Researcher: The target is ribosomal protein L12 from Hexamitinae. Its site spans several strands and the neighbouring loops and helices, and the binder is a 66-residue minibinder.

Target sequence: MPPKVDPNGEFDLYLRVKGGVALPAQSIAPKVGPYGLNPKMVGDKIMQETAAQGYKGIKVSIRLHSKQRQPTVFILPSSSTLIIKALKEGPRSEPKGTAHTHEGTIPFESIIDIAKQLRFKSYSQELSGTVREILGTCHSIGCNVNYNNSVMHPHDLIEKIQDGEVDVPQYDAPVDQLA

Starting binder: SEEEVDKAFDELMFYADTPEEPKAYEEKFDELIEKLKKENEDDVIIQEDLEMIIDMFEQRKKRQQQ

Predicted structure:
Amino acid sequence: MPPKVDPNGEFDLYLRVKGGVALPAQSIAPKVGPYGLNPKMVGDKIMQETAAQGYKGIKVSIRLHSKQRQPTVFILPSSSTLIIKALKEGPRSEPKGTAHTHEGTIPFESIIDIAKQLRFKSYSQELSGTVREILGTCHSIGCNVNYNNSVMHPHDLIEKIQDGEVDVPQYDAPVDQLA
Amino acid sequence: SEEEVDKAFDELMFYADTPEEPKAYEEKFDELIEKLKKENEDDVIIQEDLEMIIDMFEQRKKRQQQ
């Protein structure tokens, strides 16, 4: 049982949900009811926000921030969910969604964009370290990378980055985005 | 099962976000983390979600020490 908190105060709840799915109030009520939040309102906000950000059908972790009984949904980004989202947004010539196989291909530019989104969480001083971490996740998921019009296994691209054959630009998030 | 995983994540979120001293739950947290890592070693999404919760718990412990 979660501890009781002041429902009119400011607090966070962490939930793991399937994005863009209409969540019945009965499935949400046990998680948010003890905190005084309206299960229908919370379920609707979760569905709307996760669908709007492109996570329909993808299981994601969220931070539900409540202030004066008003919930706000923040989707917590992870490498695997961003990669799966990018695979579902891949070239329209192929069907979306597969089991975790190597048939999926993600453009290297998408990997750079994912690395930029996750840069604020990284202890690495360089974006290239974050990029290699994301390529490692691609390997575990079983997808390949489209680099310079060539489909490449993530491990091979990691080696090229380590050898200096692929130039990854330096990137730090702007200070006002961090605040 | 999926239901068992969901329940375990709720328990981990409770330990990571409880107002009580985080060291009081450290052993239970670590045991549940290791259990879920072993039981779900082939699920990359679960592994990353576990790492996120570990980071939240570590950050919570650092704030408590200050």

How do they meet?

Modeller: Binder helix 1 lies along the target's strands, with F9 against target R16, and M13 and D17 against target Y14. From helix 3, V44, I45 and M52 cover target I141, I84 and L76, while E48 hydrogen-bonds to target S79, S80 and T137. All structures and binding effects here are computed, with no experimental test behind them. Each design is built on the best so far, the reference, and compared with it.

Researcher: What does F14→D in binder helix 1 do?

Modeller: It is expected to help. The phenylalanine only grazes target M1, whereas the aspartate forms a salt bridge with target K31. Binder D17 also gains a bridge to that lysine and a hydrogen bond to the backbone of target Y14. An acid near a positive charge seems more useful than an underused ring. This becomes the reference.

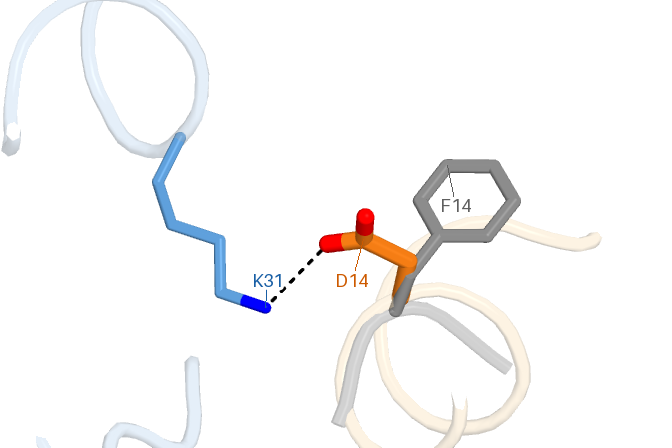
F14→D beside target K31, with the old binder laid onto the new pose, the old side chain gray, the new one orange and the target blue. Each close-up shows one of several predicted models, with close polar atoms joined by dashes; only those that persist from model to model count as bonds in the text.

Researcher: And V44→S with M52→F, in helix 3?

Modeller: The modelled interaction gets much weaker. In the reference, V44 rests on target S140 and I141, and M52 on target L76 and S78. The edited binder cannot be placed reliably, so its contacts are unknown. Serine may give up nonpolar contact, or a rigid ring may fit worse than flexible methionine, but the effects cannot be separated.

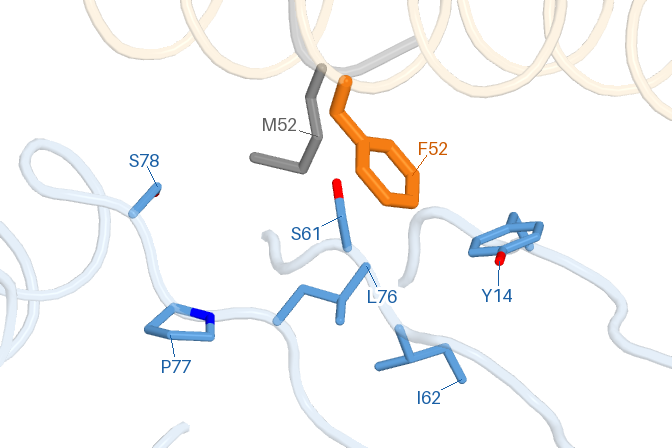
M52→F among target Y14, S61, L76 and S78.

Researcher: What about D6→N in helix 1 with R63→I in helix 3?

Modeller: That pair is expected to hurt. D6 bridges to target R16 and K59, while R63 has no consistent partner. The new pose is uncertain. Removing a negative charge between two basic residues is a plausible cause, though the other edit may contribute.

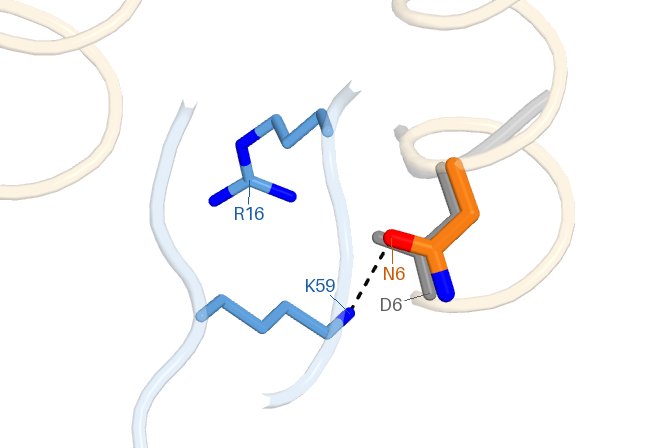
D6→N near target R16 and K59.

Researcher: How does D17→Q in helix 1 fare with D49→W in helix 3?

Modeller: It gives a far weaker modelled interaction. D17 lies against target L13 and Y14, hydrogen-bonds to the latter's backbone and to Y35, and pairs with K31. Binder D49 pairs with target R16. No dependable pose emerges, but glutamine may be too long for that backbone bond, and tryptophan cannot replace a salt bridge.

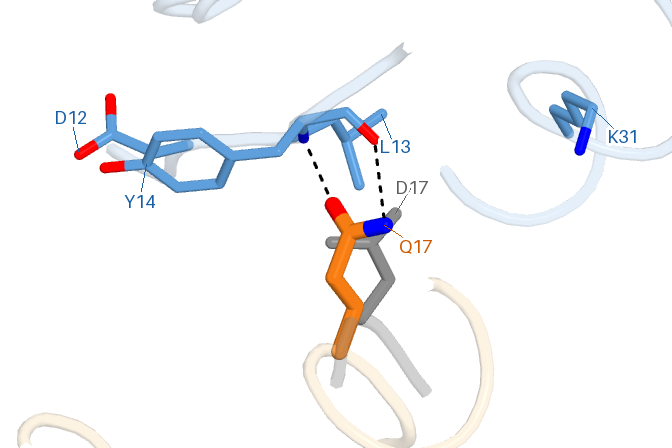
D17→Q beside target D12, L13, Y14 and K31.

Researcher: And D43→N, in the loop before helix 3?

Modeller: The modelled interaction weakens. D43 has no lasting contact with the target, and the asparagine design has no trustworthy placement, so the contacts do not explain this result.

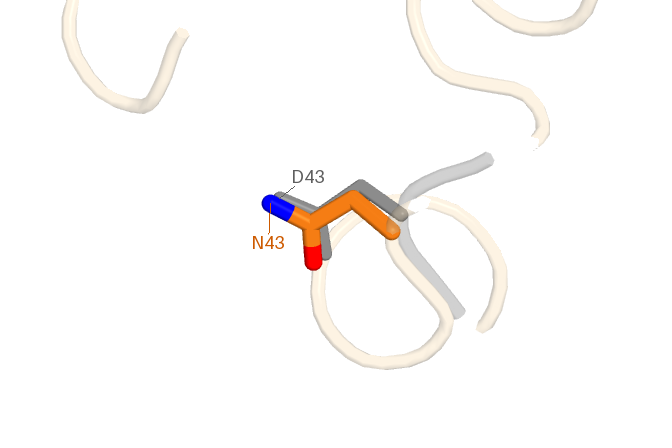
D43→N, with no target residue close enough to draw.

Researcher: What happens with D6→L and D17→T together in helix 1?

Modeller: They are expected to hurt a great deal. Neither replacement carries the charge that links D6 to target R16 and K59, or D17 to target K31. Threonine also branches near its backbone and may reach the target's strand poorly. With the pose unresolved, both explanations are tentative.

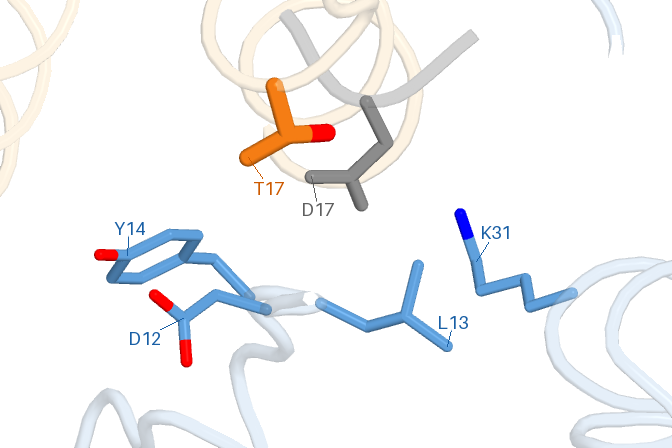
D17→T near target D12, L13, Y14 and K31.

Researcher: What about D17→N with E20→G in the following loop?

Modeller: The modelled interaction gets stronger. Asparagine loses the salt bridge to target K31 but keeps the contacts with L13 and Y14 and both hydrogen bonds, to the target's Y14 backbone and Y35. This suggests that aspartate's shape and hydrogen bonding matter more here than its charge. Binder position 20 has no steady partner either way, while P19 gains contact with target P3. Neither edit can be credited alone, and both enter the reference.

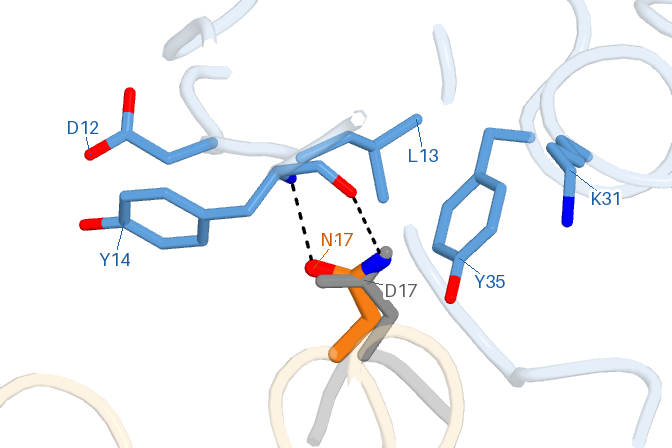
D17→N with target L13, Y14, K31 and Y35.

Researcher: And M56→I with R60→Q, in helix 3?

Modeller: Together they are expected to help. Isoleucine stays against target Y14, as methionine does, and glutamine joins it there, whereas R60 has no stable contact. Binder R63 also gains a salt bridge to target D12. Fuller coverage of the tyrosine and the added charge pair may explain the gain. Both edits are carried forward.

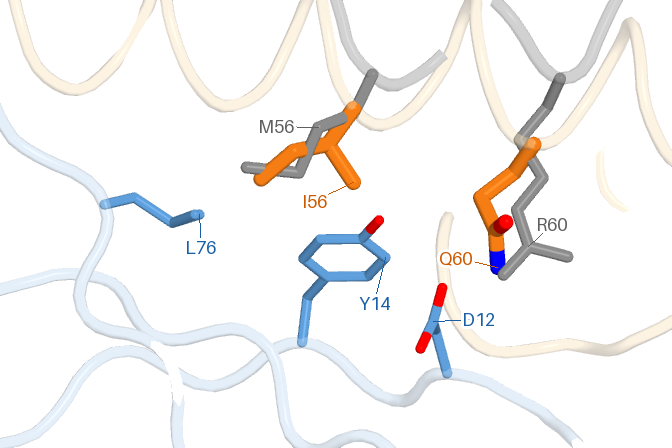
M56→I and R60→Q near target D12, Y14 and L76.

Researcher: What does D10→Y do in helix 1?

Modeller: It makes the modelled interaction much weaker. Aspartate only brushes target R16 and K31, while tyrosine hydrogen-bonds to the R16 backbone and leans on K31. Binder E2 gains contact with target K59, and M52 loses target S78. The contacts alone hardly explain so large a drop. Perhaps this basic patch favors a nearby acid even without close contact.

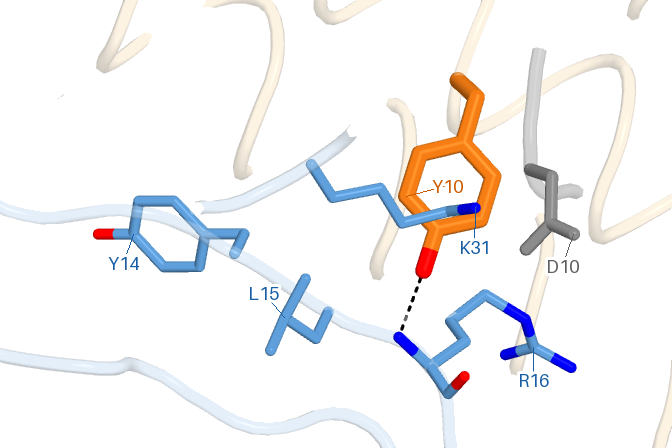
D10→Y among target Y14, L15, R16 and K31.

Researcher: And N17→I, further along that helix?

Modeller: It is expected to hurt badly. Isoleucine still touches target L13 but loses the Y14 contact and both hydrogen bonds. Binder M13 and Q60 also lose target L15 and Y14 respectively, and R63 its bridge to target D12. A nonpolar side chain cannot hydrogen-bond to the strand, and that bond probably helps seat the binder.

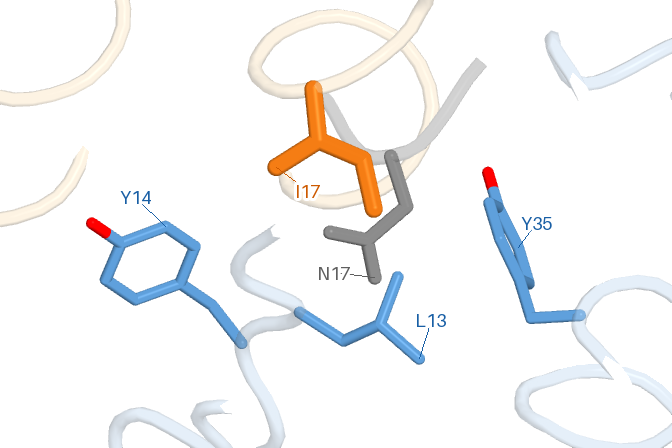
N17→I beside target L13, Y14 and Y35.

Researcher: How about D6→W in helix 1 with I45→W in helix 3?

Modeller: The modelled interaction comes out weaker. W6 lies against target R16, V17 and K59 without aspartate's salt bridges. W45 keeps isoleucine's contacts with target S80 and I84 and adds I141, while binder M13 loses target L15. Extra bulk apparently fails to repay the lost charge, although position 6 is never edited alone.

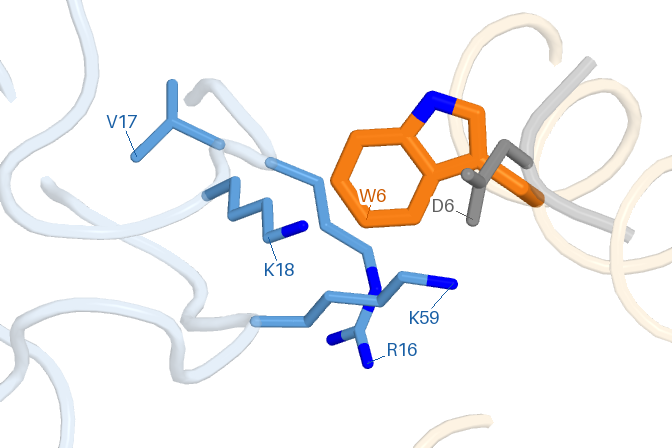
D6→W against target R16, V17, K18 and K59.

Researcher: What about M52→S in helix 3?

Modeller: That edit is expected to hurt. Methionine reaches target L76 and S78, whereas serine only skims S78. The likely cost is losing a nonpolar side chain long enough to cover the leucine.

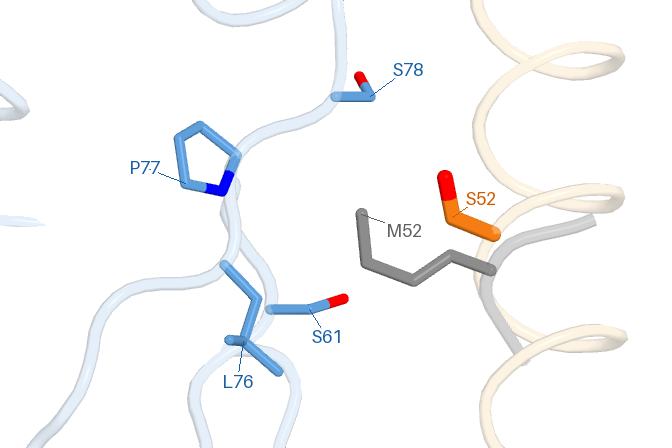
M52→S near target S61, L76, P77 and S78.

Researcher: And M13→F in helix 1?

Modeller: The modelled interaction is essentially unchanged. Phenylalanine keeps methionine's contacts with target Y14 and L15 and extends to R16. There seems to be room for a ring but no clear benefit, so the reference keeps M13.

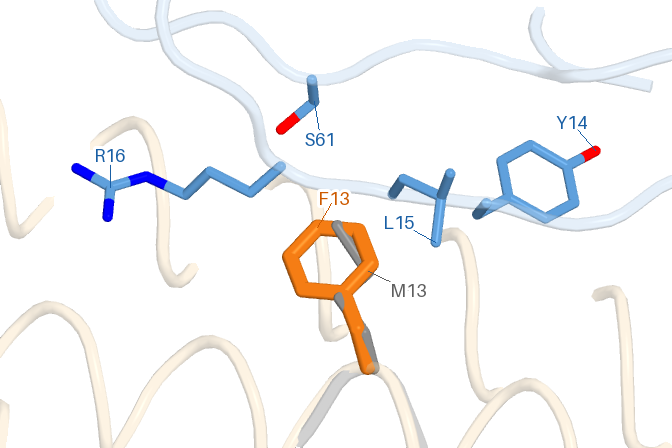
M13→F beside target Y14, L15, R16 and S61.

Researcher: What does P19→I do in the loop after helix 1?

Modeller: It is expected to make little difference. Proline has only glancing contact with target K4 and Y35, and isoleucine has none that persists, which fits a peripheral position. P19 stays.

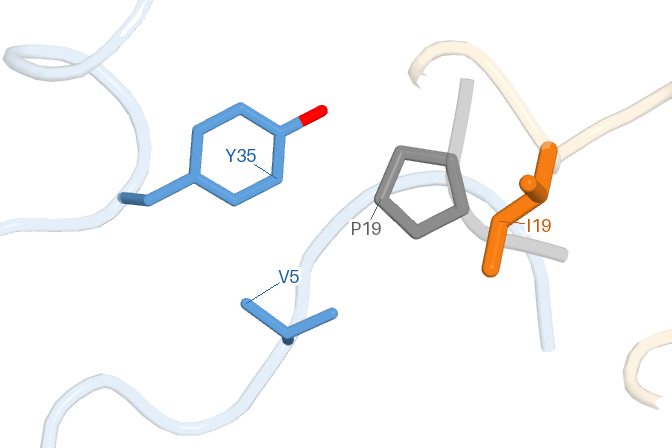
P19→I near target V5 and Y35.

Researcher: And F9→L in helix 1?

Modeller: Here the modelled interaction strengthens. Both side chains rest against target R16, but with leucine, binder D10 forms a salt bridge to that arginine. Binder Q60 gains a hydrogen bond to the backbone of target D12, and R63 settles against the same residue. In exchange, binder E2 loses its bridge to target K59, M13 its contact with target L15, and N17 its backbone bond to target Y35. The smaller side chain may allow a more favorable seating overall, and the edit is kept.

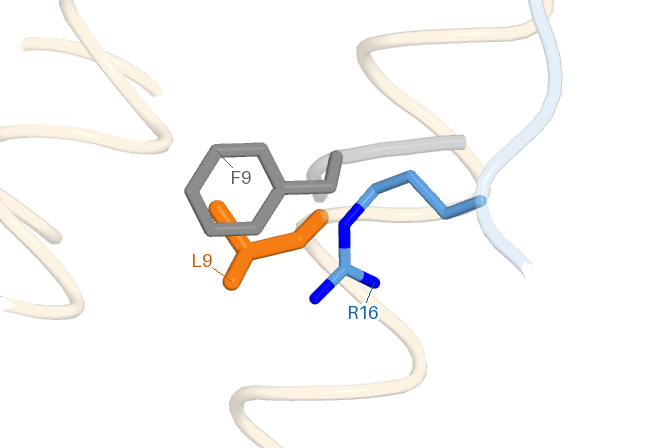
F9→L beside target R16.

Researcher: Which design is best overall?

Modeller: The one carrying F9→L, F14→D, D17→N, E20→G, M56→I and R60→Q. Its modelled interaction is far stronger than the starting binder's, and its interface is predicted with confidence.

Its sequence: SEEEVDKALDELMDYANTPGEPKAYEEKFDELIEKLKKENEDDVIIQEDLEMIIDIFEQQKKRQQQ

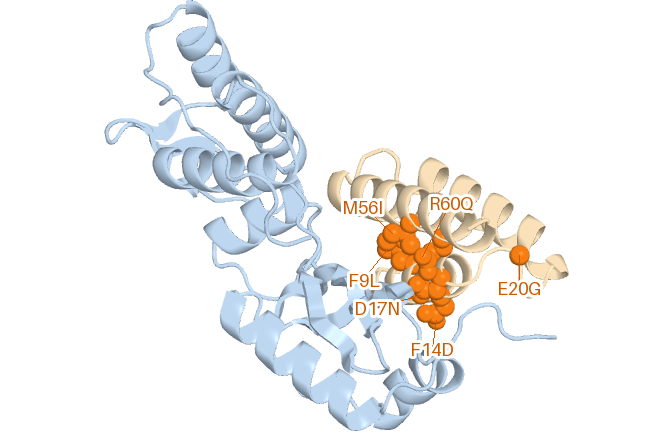
The final complex, with the target pale blue, the binder pale orange and side chains that differ from the start as orange spheres.

Researcher: So what does this target want from a binder?

Modeller: The predictions favor acids at binder positions 6, 10, 14 and 49, facing the target's basic R16, K31 and K59. At binder position 17, they favor asparagine or aspartate, short side chains that hydrogen-bond to the backbone of target Y14. Binder M13, I56, Q59 and Q60 surround that tyrosine, L9 rests on target R16, and R63 pairs with target D12. Nonpolar V44, I45 and M52 cover target I141, I84 and L76, with binder E48 hydrogen-bonding to target S80.

They disfavor tyrosine at binder position 10, isoleucine at 17 and serine at 52. Paired edits also caution, less specifically, against removing the acids at 6 and 49 or the valine at 44. Above all, the predictions favor matching charge and side-chain size over adding aromatic bulk.